Ranking minibinder variants against a YbjN domain-containing protein

The target is a YbjN domain-containing protein from Gammaproteobacteria.

Target sequence: MKRLRPLLGLAAALTLAGCASTEADTAASPAANTNAEPVVLETGAQALVDGTSPEAILELARGYGSAELETDSEGDPMITGRINGTQYVVYFYGCEAGQSCREVQFVAAWAGTDMDMEGVNRWNEETRYGKAYIDHEGDPVLEFTVNLYKGVTRANLDDTIDWWKVAMTAFEERF

Starting binder sequence: MRLIVEGVDDFDEAQRLKERAEREGLTKVVNKIRLKAHKARRNGRSDRDEVIVSIIRSELEAYLRAAEEQ

In silico complex, binder last:
């Protein structure tokens, strides 16, 4: 998404609007305009998402590949998924009895690679999305943690998952 | 040679089974095991080893069952 900042600011203060005001004023009393409710703020893109709804997160993840909602060994939600053939997991953290989790963490790991400590260090130096390390079995792991405290818009979280896809893809190309 | 996963409850035995699966080229199932075990390894719980054994056993059993149905 690019930032646009053109600027100019001036509202041409509606010199055009002057011509409509007189005609509208003579219209018959609007029927029910006192019932014109503001649009409900729960549009899909602007609705807030957090760890109280793992199903909403699952639905977003399913836009990028297969995904299933499971429960991990601590009783917290867990999503297992696949993007372009590569497996990943979403762990939920900061939960209260398996619910209302404050964070999610995307994790991918690869067995049988030639990635080493220098390659991981170079990845971490060169990129902004995804922390990488070599685990205790000598295999590369990519992690990406997302704070959901107080919610994020659904559109924001969808874009975040797209960045996870970009990070997974770029990291996998390194080995 | 066959992977025998039924009845495996010992951590070292389960680890050797996973390592053997990796040597046999079963990279995808081994990777899935690693991913599903990640949180248990990170959190250091007292039942960590039992959780990991359970994950290794269930994933290898599912893989072997799917392979036999082909």
């Amino acid at each position: 998404m690019k930032r646009l900042r053109p600027l100019l600011g001036l509202a041409a203060a509606l010199t055009l609007a002057g011509c409509a005001s007189t005609e509208a004023d003579t219209a018959a009393s609007p029927a029910a305009n006192t019932n014109a409710e503001p649009v409900v703020l729960e549009t899909g893109a602007q609705a807030l998402v957090d760890g109280t709804s793992p199903e909403a997160i699952l639905e977003l993840a399913r836009g990028y590949g297969s995904a299933e909602l499971e429960t991990d060994s601590e009783g917290d939600p867990m999503i297992t998924g696949r993007i372009n053939g590569t497996q990943y997991v979403v762990y939920f953290y900061g939960c209260e009895a398996g619910q209302s989790c404050r964070e999610v963490q995307f994790v991918a790991a690869w067995a049988g690679t030639d990635m080493d400590m220098e390659g991981v260090n170079r990845w971490n130096e060169e990129t902004r999305y995804g922390k990488a390390y070599i685990d205790h079995e000598g295999d590369p792991v990519l992690e990406f943690t997302v704070n959901l405290y107080k919610g994020v818009t659904r559109a924001n979280l969808d874009d975040t998952i797209d960045w996870w896809k970009v990070a997974m893809t770029a990291f996998e190309e390194r080995f | 040679m066959r992977l025998i996963v039924e009845g495996v409850d010992d951590f070292d035995e389960a680890q050797r089974l996973k390592e053997r699966a990796e040597r046999e080229g079963l990279t995808k199932v081994v990777n899935k095991i690693r991913l599903k075990a990640h949180k248990a390894r990170r959190n250091g719980r007292s039942d960590r080893d039992e959780v990991i054994v359970s994950i290794i056993r269930s994933e290898l059993e599912a893989y072997l069952r799917a392979a036999e149905e082909q």

All structures and binding effects described here are computed, and none has been measured.

1. The first round mutates binder Glu22 to Lys in helix 1, where the glutamate only grazes target Ala111. The variant is a better predicted binder and becomes the current lead. Lys22 forms a salt bridge with target Asp139, suggesting that a positive charge suits this acidic patch, although binder Glu19 now lies near the like-charged target Glu137.

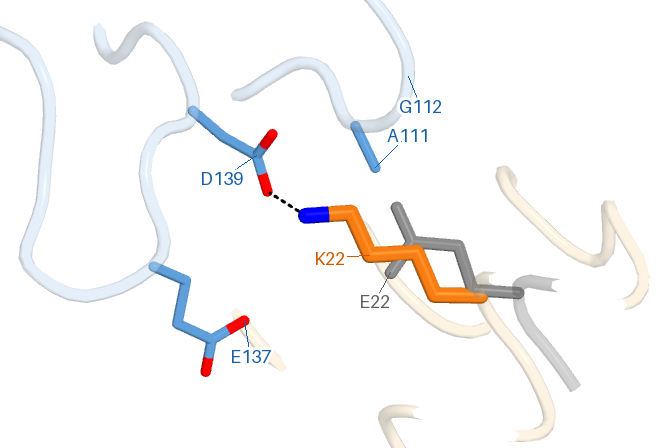
Glu22 to Lys, with the old side chain gray, the new one orange, and target Ala111, Glu137 and Asp139 blue. In every panel, a dashed line is a polar contact in that particular model; the text counts only contacts that most of the models share.

2. Next comes Lys39 to Ile in helix 2. The lysine forms salt bridges with target Asp72 and Asp76, rests against Glu74, Tyr91 and Tyr93, and hydrogen-bonds to the Phe92 backbone. The predicted effect is negative. No reliable binding pose emerges, plausibly because isoleucine has neither the reach nor the charge for these contacts.

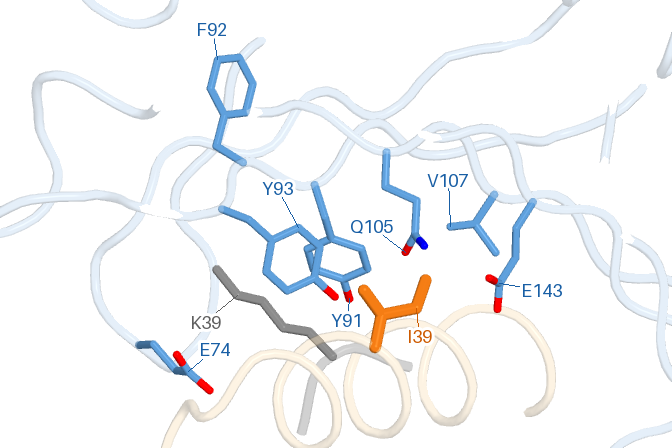
Lys39 to Ile, overlaid on the earlier pose, with target Glu74, Tyr91 and Tyr93.

3. Mutating Lys39 to Ala trims the side chain that reaches those target aspartates and tyrosines to a methyl group. This ranks lower than the current lead and cannot be placed with confidence. Since a small residue also falls short, lost lysine contacts seem a likelier cause than crowding.

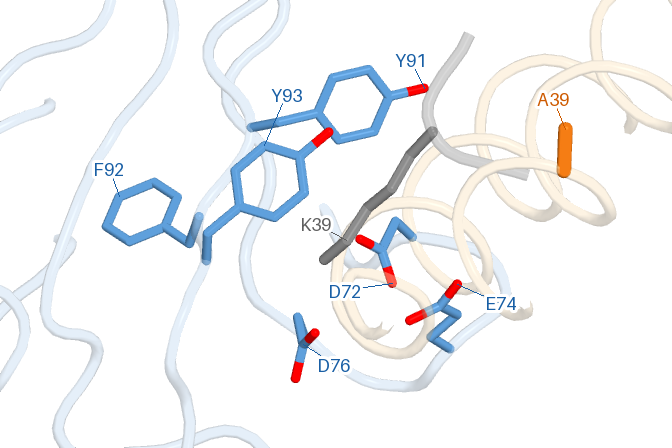
Lys39 to Ala, overlaid on the earlier pose, with target Asp72, Asp76 and Tyr91.

4. This round changes Asn31 to Tyr in helix 2. The asparagine hydrogen-bonds to the target backbone at Ala109 and Ala111 and nestles against Trp110. The result is a far poorer predicted binder, with an uncertain pose. A bulky ring probably cannot reproduce the small amide's close fit to the backbone.

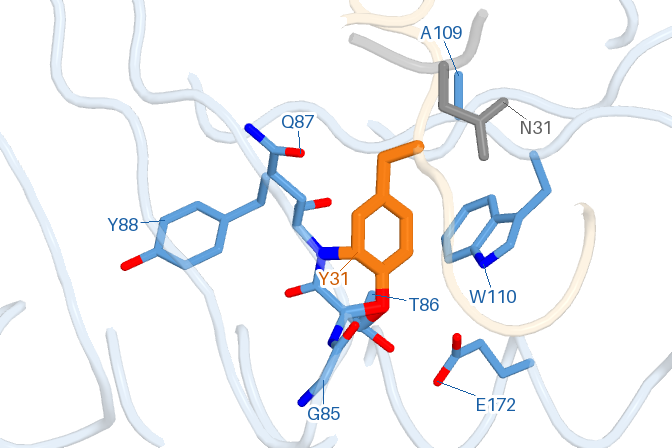
Asn31 to Tyr, with target Gln87, Tyr88, Ala109 and Trp110.

5. Helix 2 takes two mutations, His38 to Lys and Arg42 to Leu. The histidine touches target Tyr91 and Val107 and hydrogen-bonds to Tyr133 and Glu143, while the arginine pairs with target Glu143 near the positive Lys131. The predicted effect is neutral, and the current lead stays. Leu42 makes no lasting contact, but Lys38 touches target Tyr91, hydrogen-bonds to Gln105 and pairs with Glu143, perhaps replacing the arginine's salt bridge.

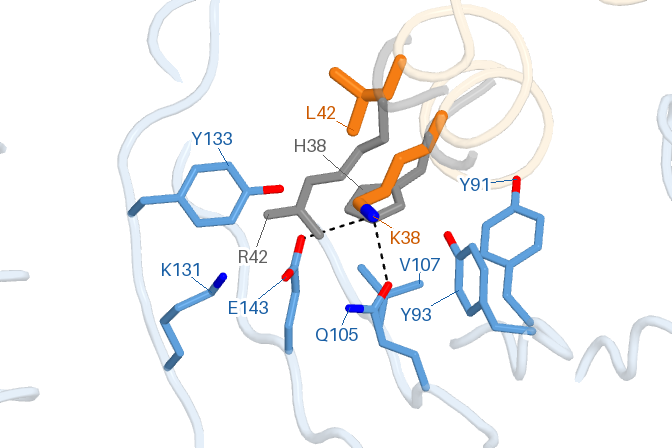
His38 to Lys and Arg42 to Leu, with target Tyr91, Gln105 and Glu143.

6. Lys36 to Tyr is combined with His38 to Asn. In helix 2, Lys36 forms a salt bridge with target Glu70 and a backbone hydrogen bond to Tyr91, while His38 bonds to target Tyr133 and Glu143. The modelled interface deteriorates sharply, leaving no dependable pose. Losing either the charge or the histidine ring could contribute.

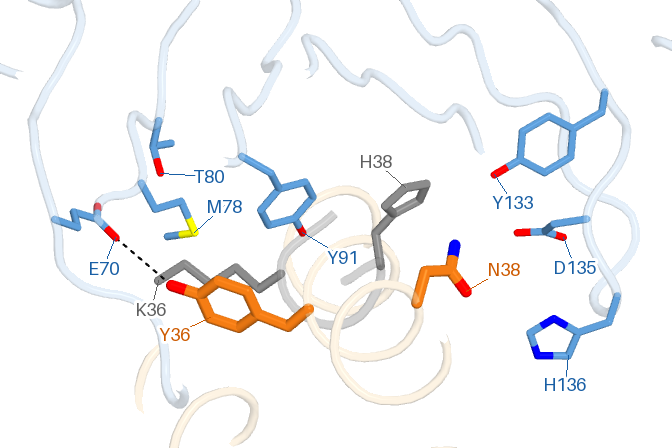
Lys36 to Tyr and His38 to Asn, with target Glu70, Tyr91 and Tyr133.

7. Arg41 to Gln alters a helix 2 residue that leans on target His136 and hydrogen-bonds to it. The mutation is predicted to be harmless, though it is not carried forward. Gln41 has no stable partner, and binder Asn31 loses its bond to the target Ala109 backbone, while binder Arg34 gains contact with target Glu137. The contact with His136 appears dispensable.

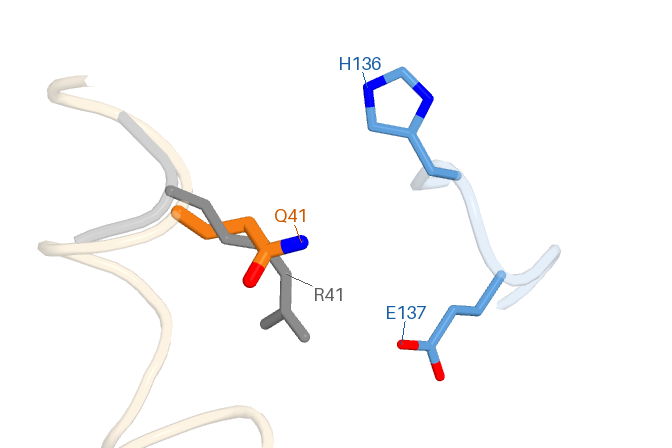
Arg41 to Gln, with target His136 and Glu137.

8. Lys39 to Trp and Arg42 to His replace the partners of target Asp72 and Asp76 and of target Glu143, respectively. The variant ranks far lower and has no trustworthy pose. Removing two positive charges from an acidic surface is a likely cause, and tryptophan's bulk may add to it.

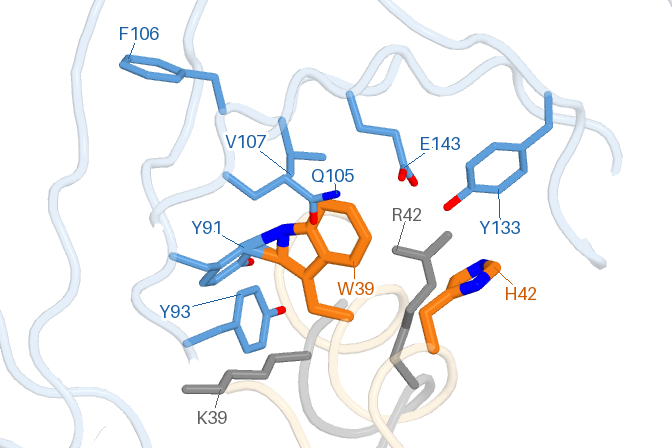
Lys39 to Trp and Arg42 to His, with target Tyr91, Tyr93 and Glu143.

9. In helix 1, Glu19 to Gly removes a negative charge near target Glu137, and Lys22 to Ile removes the salt bridge to target Asp139. The pair is predicted to be harmful. With the pose unresolved, the cause is open: the lost bridge may matter, or glycine may loosen the helix.

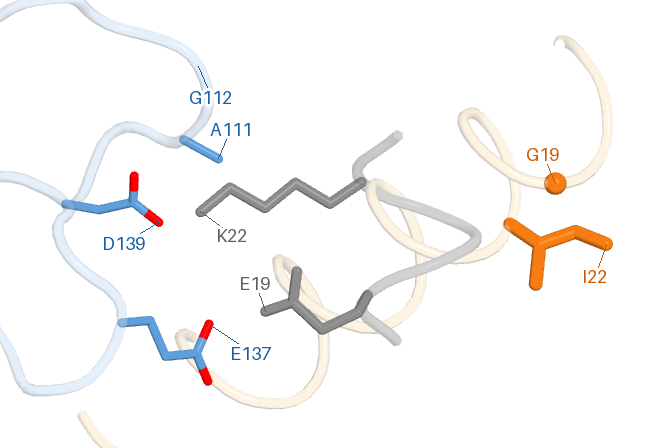
Glu19 to Gly and Lys22 to Ile, overlaid on the earlier pose, with target Glu137 and Asp139.

10. Lys28 to Leu changes a helix 2 residue lying near the like-charged target Arg82. The predicted effect is strongly negative, and the binder cannot be positioned reliably. The contacts do not explain this, since relieving repulsion would ordinarily help.

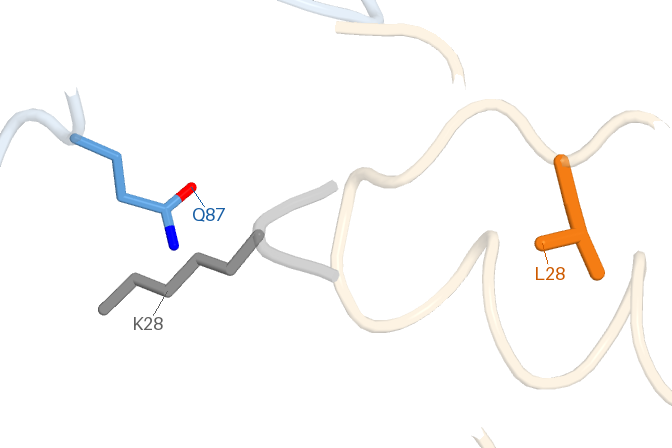
Lys28 to Leu, overlaid on the earlier pose, with target Gln87.

11. Lys18 to Leu in helix 1 accompanies Lys36 to Ile in helix 2. These lysines form salt bridges with target Glu137 and Glu70, respectively. The variant is a poorer predicted binder. Leu18 makes no persistent contact, and Ile36 retains only the backbone bond to target Tyr91. A new hydrogen bond from binder Gln15 to target Glu137 apparently cannot make up for the two lost bridges.

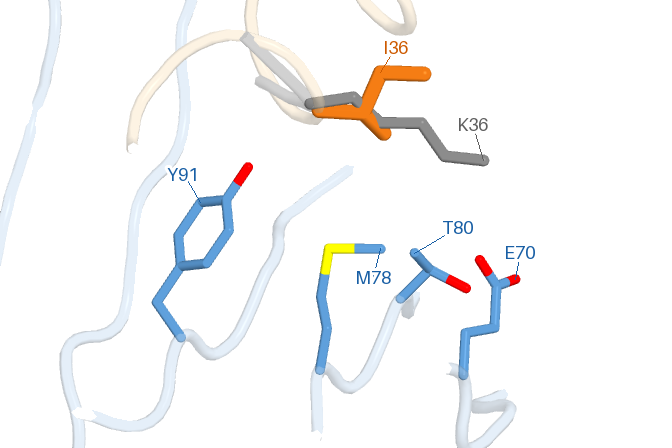
Lys36 to Ile, with target Glu70, Met78, Thr80 and Tyr91.

12. Lys22 to Glu is paired with His38 to Leu. The lysine bridges to target Asp139, and the histidine contacts target Tyr91, Val107, Tyr133 and Glu143. The variant ranks about level with the current lead, which is retained. Glu22 now faces the like charge of target Asp139, while Leu38 keeps the packing against target Tyr91 and Val107 without the hydrogen bonds. Packing may therefore be the main job of position 38, although the two mutations could offset each other.

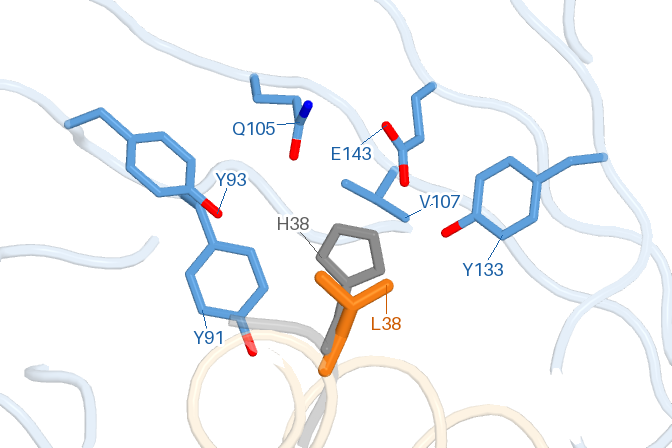
His38 to Leu, with target Tyr91, Val107, Tyr133 and Glu143.

13. Lys39 to His puts a ring where the lysine extends past target Tyr91 and Tyr93 to Asp72 and Asp76. The modelled interface deteriorates greatly, and no clear pose is found. Histidine is shorter and mostly uncharged at neutral pH, so it probably cannot sustain the salt bridges.

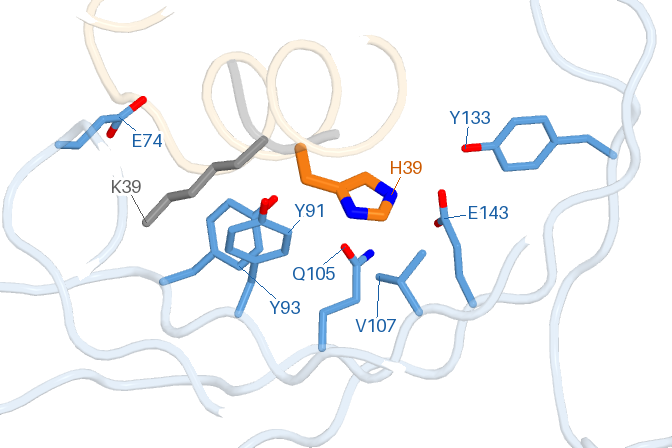
Lys39 to His, overlaid on the earlier pose, with target Glu74, Tyr91 and Tyr93.

14. Lys39 to Tyr offers a larger aromatic group to the same target tyrosines and aspartates. It ranks far below the current lead, again without a credible pose. Every replacement tried here gives up a flexible chain with a positive tip, which is probably what this site needs.

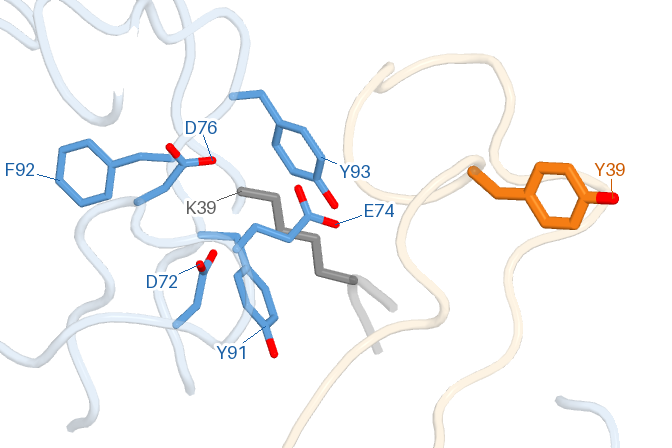
Lys39 to Tyr, overlaid on the earlier pose, with target Asp72, Asp76, Tyr91 and Tyr93.

15. Arg34 to Lys exchanges one positive residue for another in helix 2. The arginine touches target Ala109 and forms salt bridges with Asp135, Glu137 and Asp139. The variant is a far better predicted binder and becomes the current lead. Lys34 keeps the same partners, while the binder's Lys28 backbone gains a hydrogen bond to target Gln87 and binder Thr27 loses contact with target Ala111. The smaller charged tip may fit the acidic cluster better, but the contacts do not explain so large a gain.

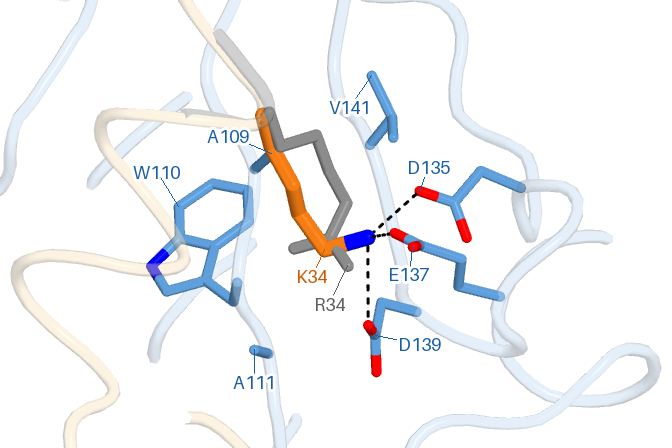
Arg34 to Lys, with target Ala109, Asp135, Glu137 and Asp139.

16. Lys32 to Asn in helix 2 comes with Asn43 to Ser in the following loop. The lysine only brushes target Gln87, and Asn43 hydrogen-bonds to target Glu74. The predicted effect is positive, so both mutations join the current lead. The new residues make only faint contact with those partners. Binder Arg45 trades its contact with target Glu74 for a hydrogen bond to Ser73, while binder Val51 leaves Ser73 and the Lys28 backbone bond is lost. The loop may settle more favorably, but neither mutation can be credited alone.

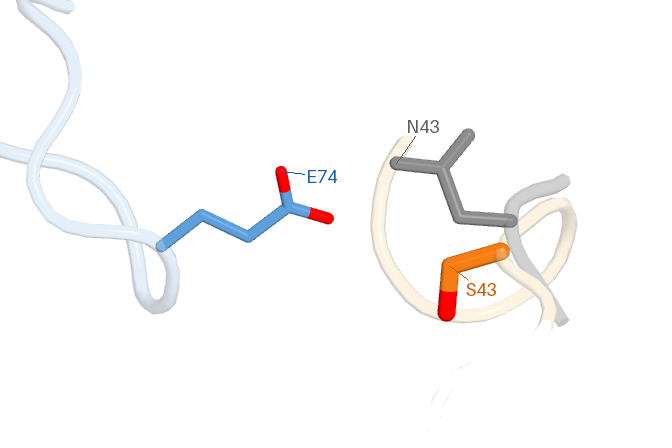
Asn43 to Ser, with target Glu74.

17. Helix 2 receives Lys28 to Glu and Leu35 to Gln. The lysine now scarcely reaches target Gln87, while the leucine covers target strand residues Gln87 to Val89 and Val107 to Ala109. The modelled interface improves, making this the current lead. Glu28 forms a salt bridge with target Arg82 and rests against Gln87. Gln35 gives up target Tyr88 and Val107 but keeps the other contacts and adds a hydrogen bond to the Ala109 backbone. Either new polar interaction could account for the gain.

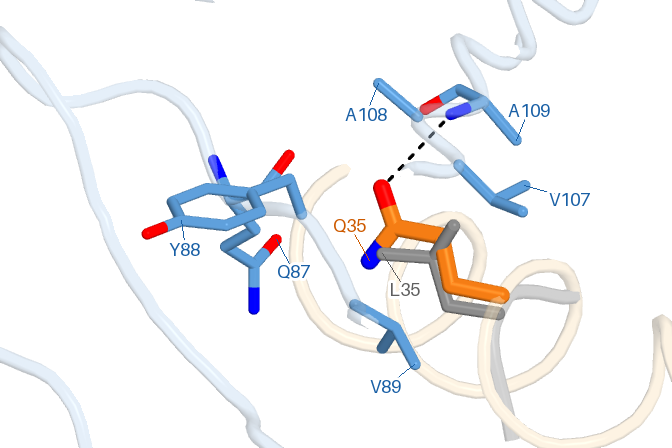
Leu35 to Gln, with target Gln87, Val89, Ala108 and Ala109.

18. His38 to Pro and Arg41 to Ile replace the residue bonded to target Tyr133 and Glu143 and the one bonded to target His136. Together they are predicted to be very harmful. Pro38 hardly meets the target, Ile41 has no consistent partner, and binder Lys39 loses a salt bridge to target Glu74. Proline probably distorts helix 2, though its effect is not isolated.

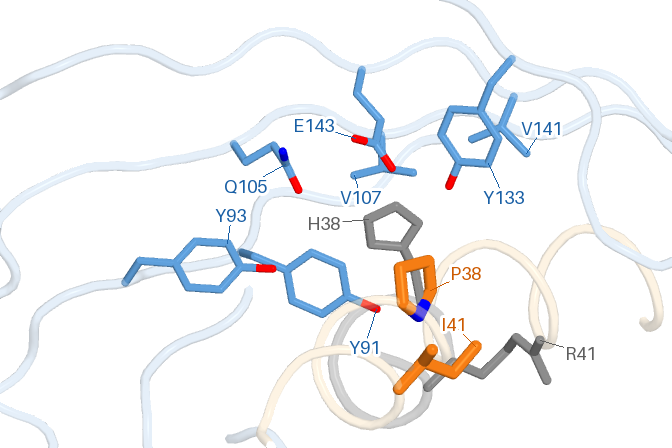
His38 to Pro and Arg41 to Ile, with target Tyr91, Tyr133 and Glu143.

The best design overall is the lead from round 17, a far better predicted binder than the start, with a confidently modelled interface. It carries Glu22 to Lys, Lys28 to Glu, Lys32 to Asn, Arg34 to Lys, Leu35 to Gln and Asn43 to Ser.

Final binder sequence: MRLIVEGVDDFDEAQRLKERAKREGLTEVVNNIKQKAHKARRSGRSDRDEVIVSIIRSELEAYLRAAEEQ

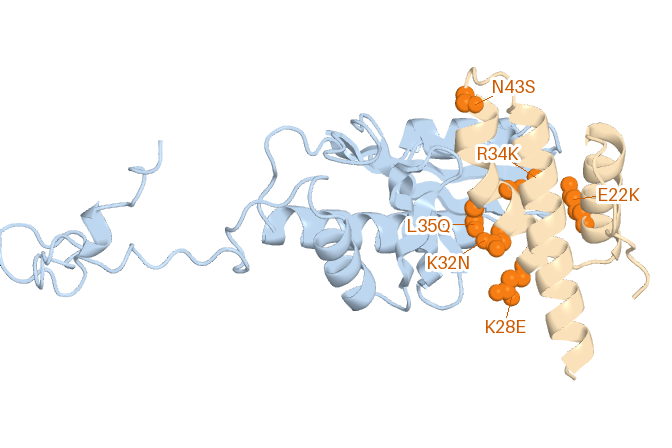
The whole final complex, with the target pale blue, the binder pale orange and the side chains that differ from the start as orange spheres.

The predictions favor a binder that lays helix 2 across the target's strands and meets its acidic patches with lysines. Binder Lys39 serves target Asp72, Glu74 and Asp76, and lysine is preferred to arginine at position 34, facing target Asp135, Glu137 and Asp139. Binder Lys18, Lys22 and Lys36 supply further salt bridges. A small amide at binder position 31 suits the exposed target backbone, and Glu28, opposite target Arg82, is favored in combination with Gln35. Binder Asn32 and Ser43 are likewise favored as a pair, despite making little contact.

Binder position 38 appears to need a side chain that can lie against target Tyr91, with histidine retained and lysine or leucine tolerated in paired mutations. Positions 41 and 42 seem less demanding. The predictions argue against replacing Lys39, against tyrosine at 31 or leucine at 28 and, less certainly, against hydrophobic residues in place of the other bridging lysines and glycine or proline within the helices.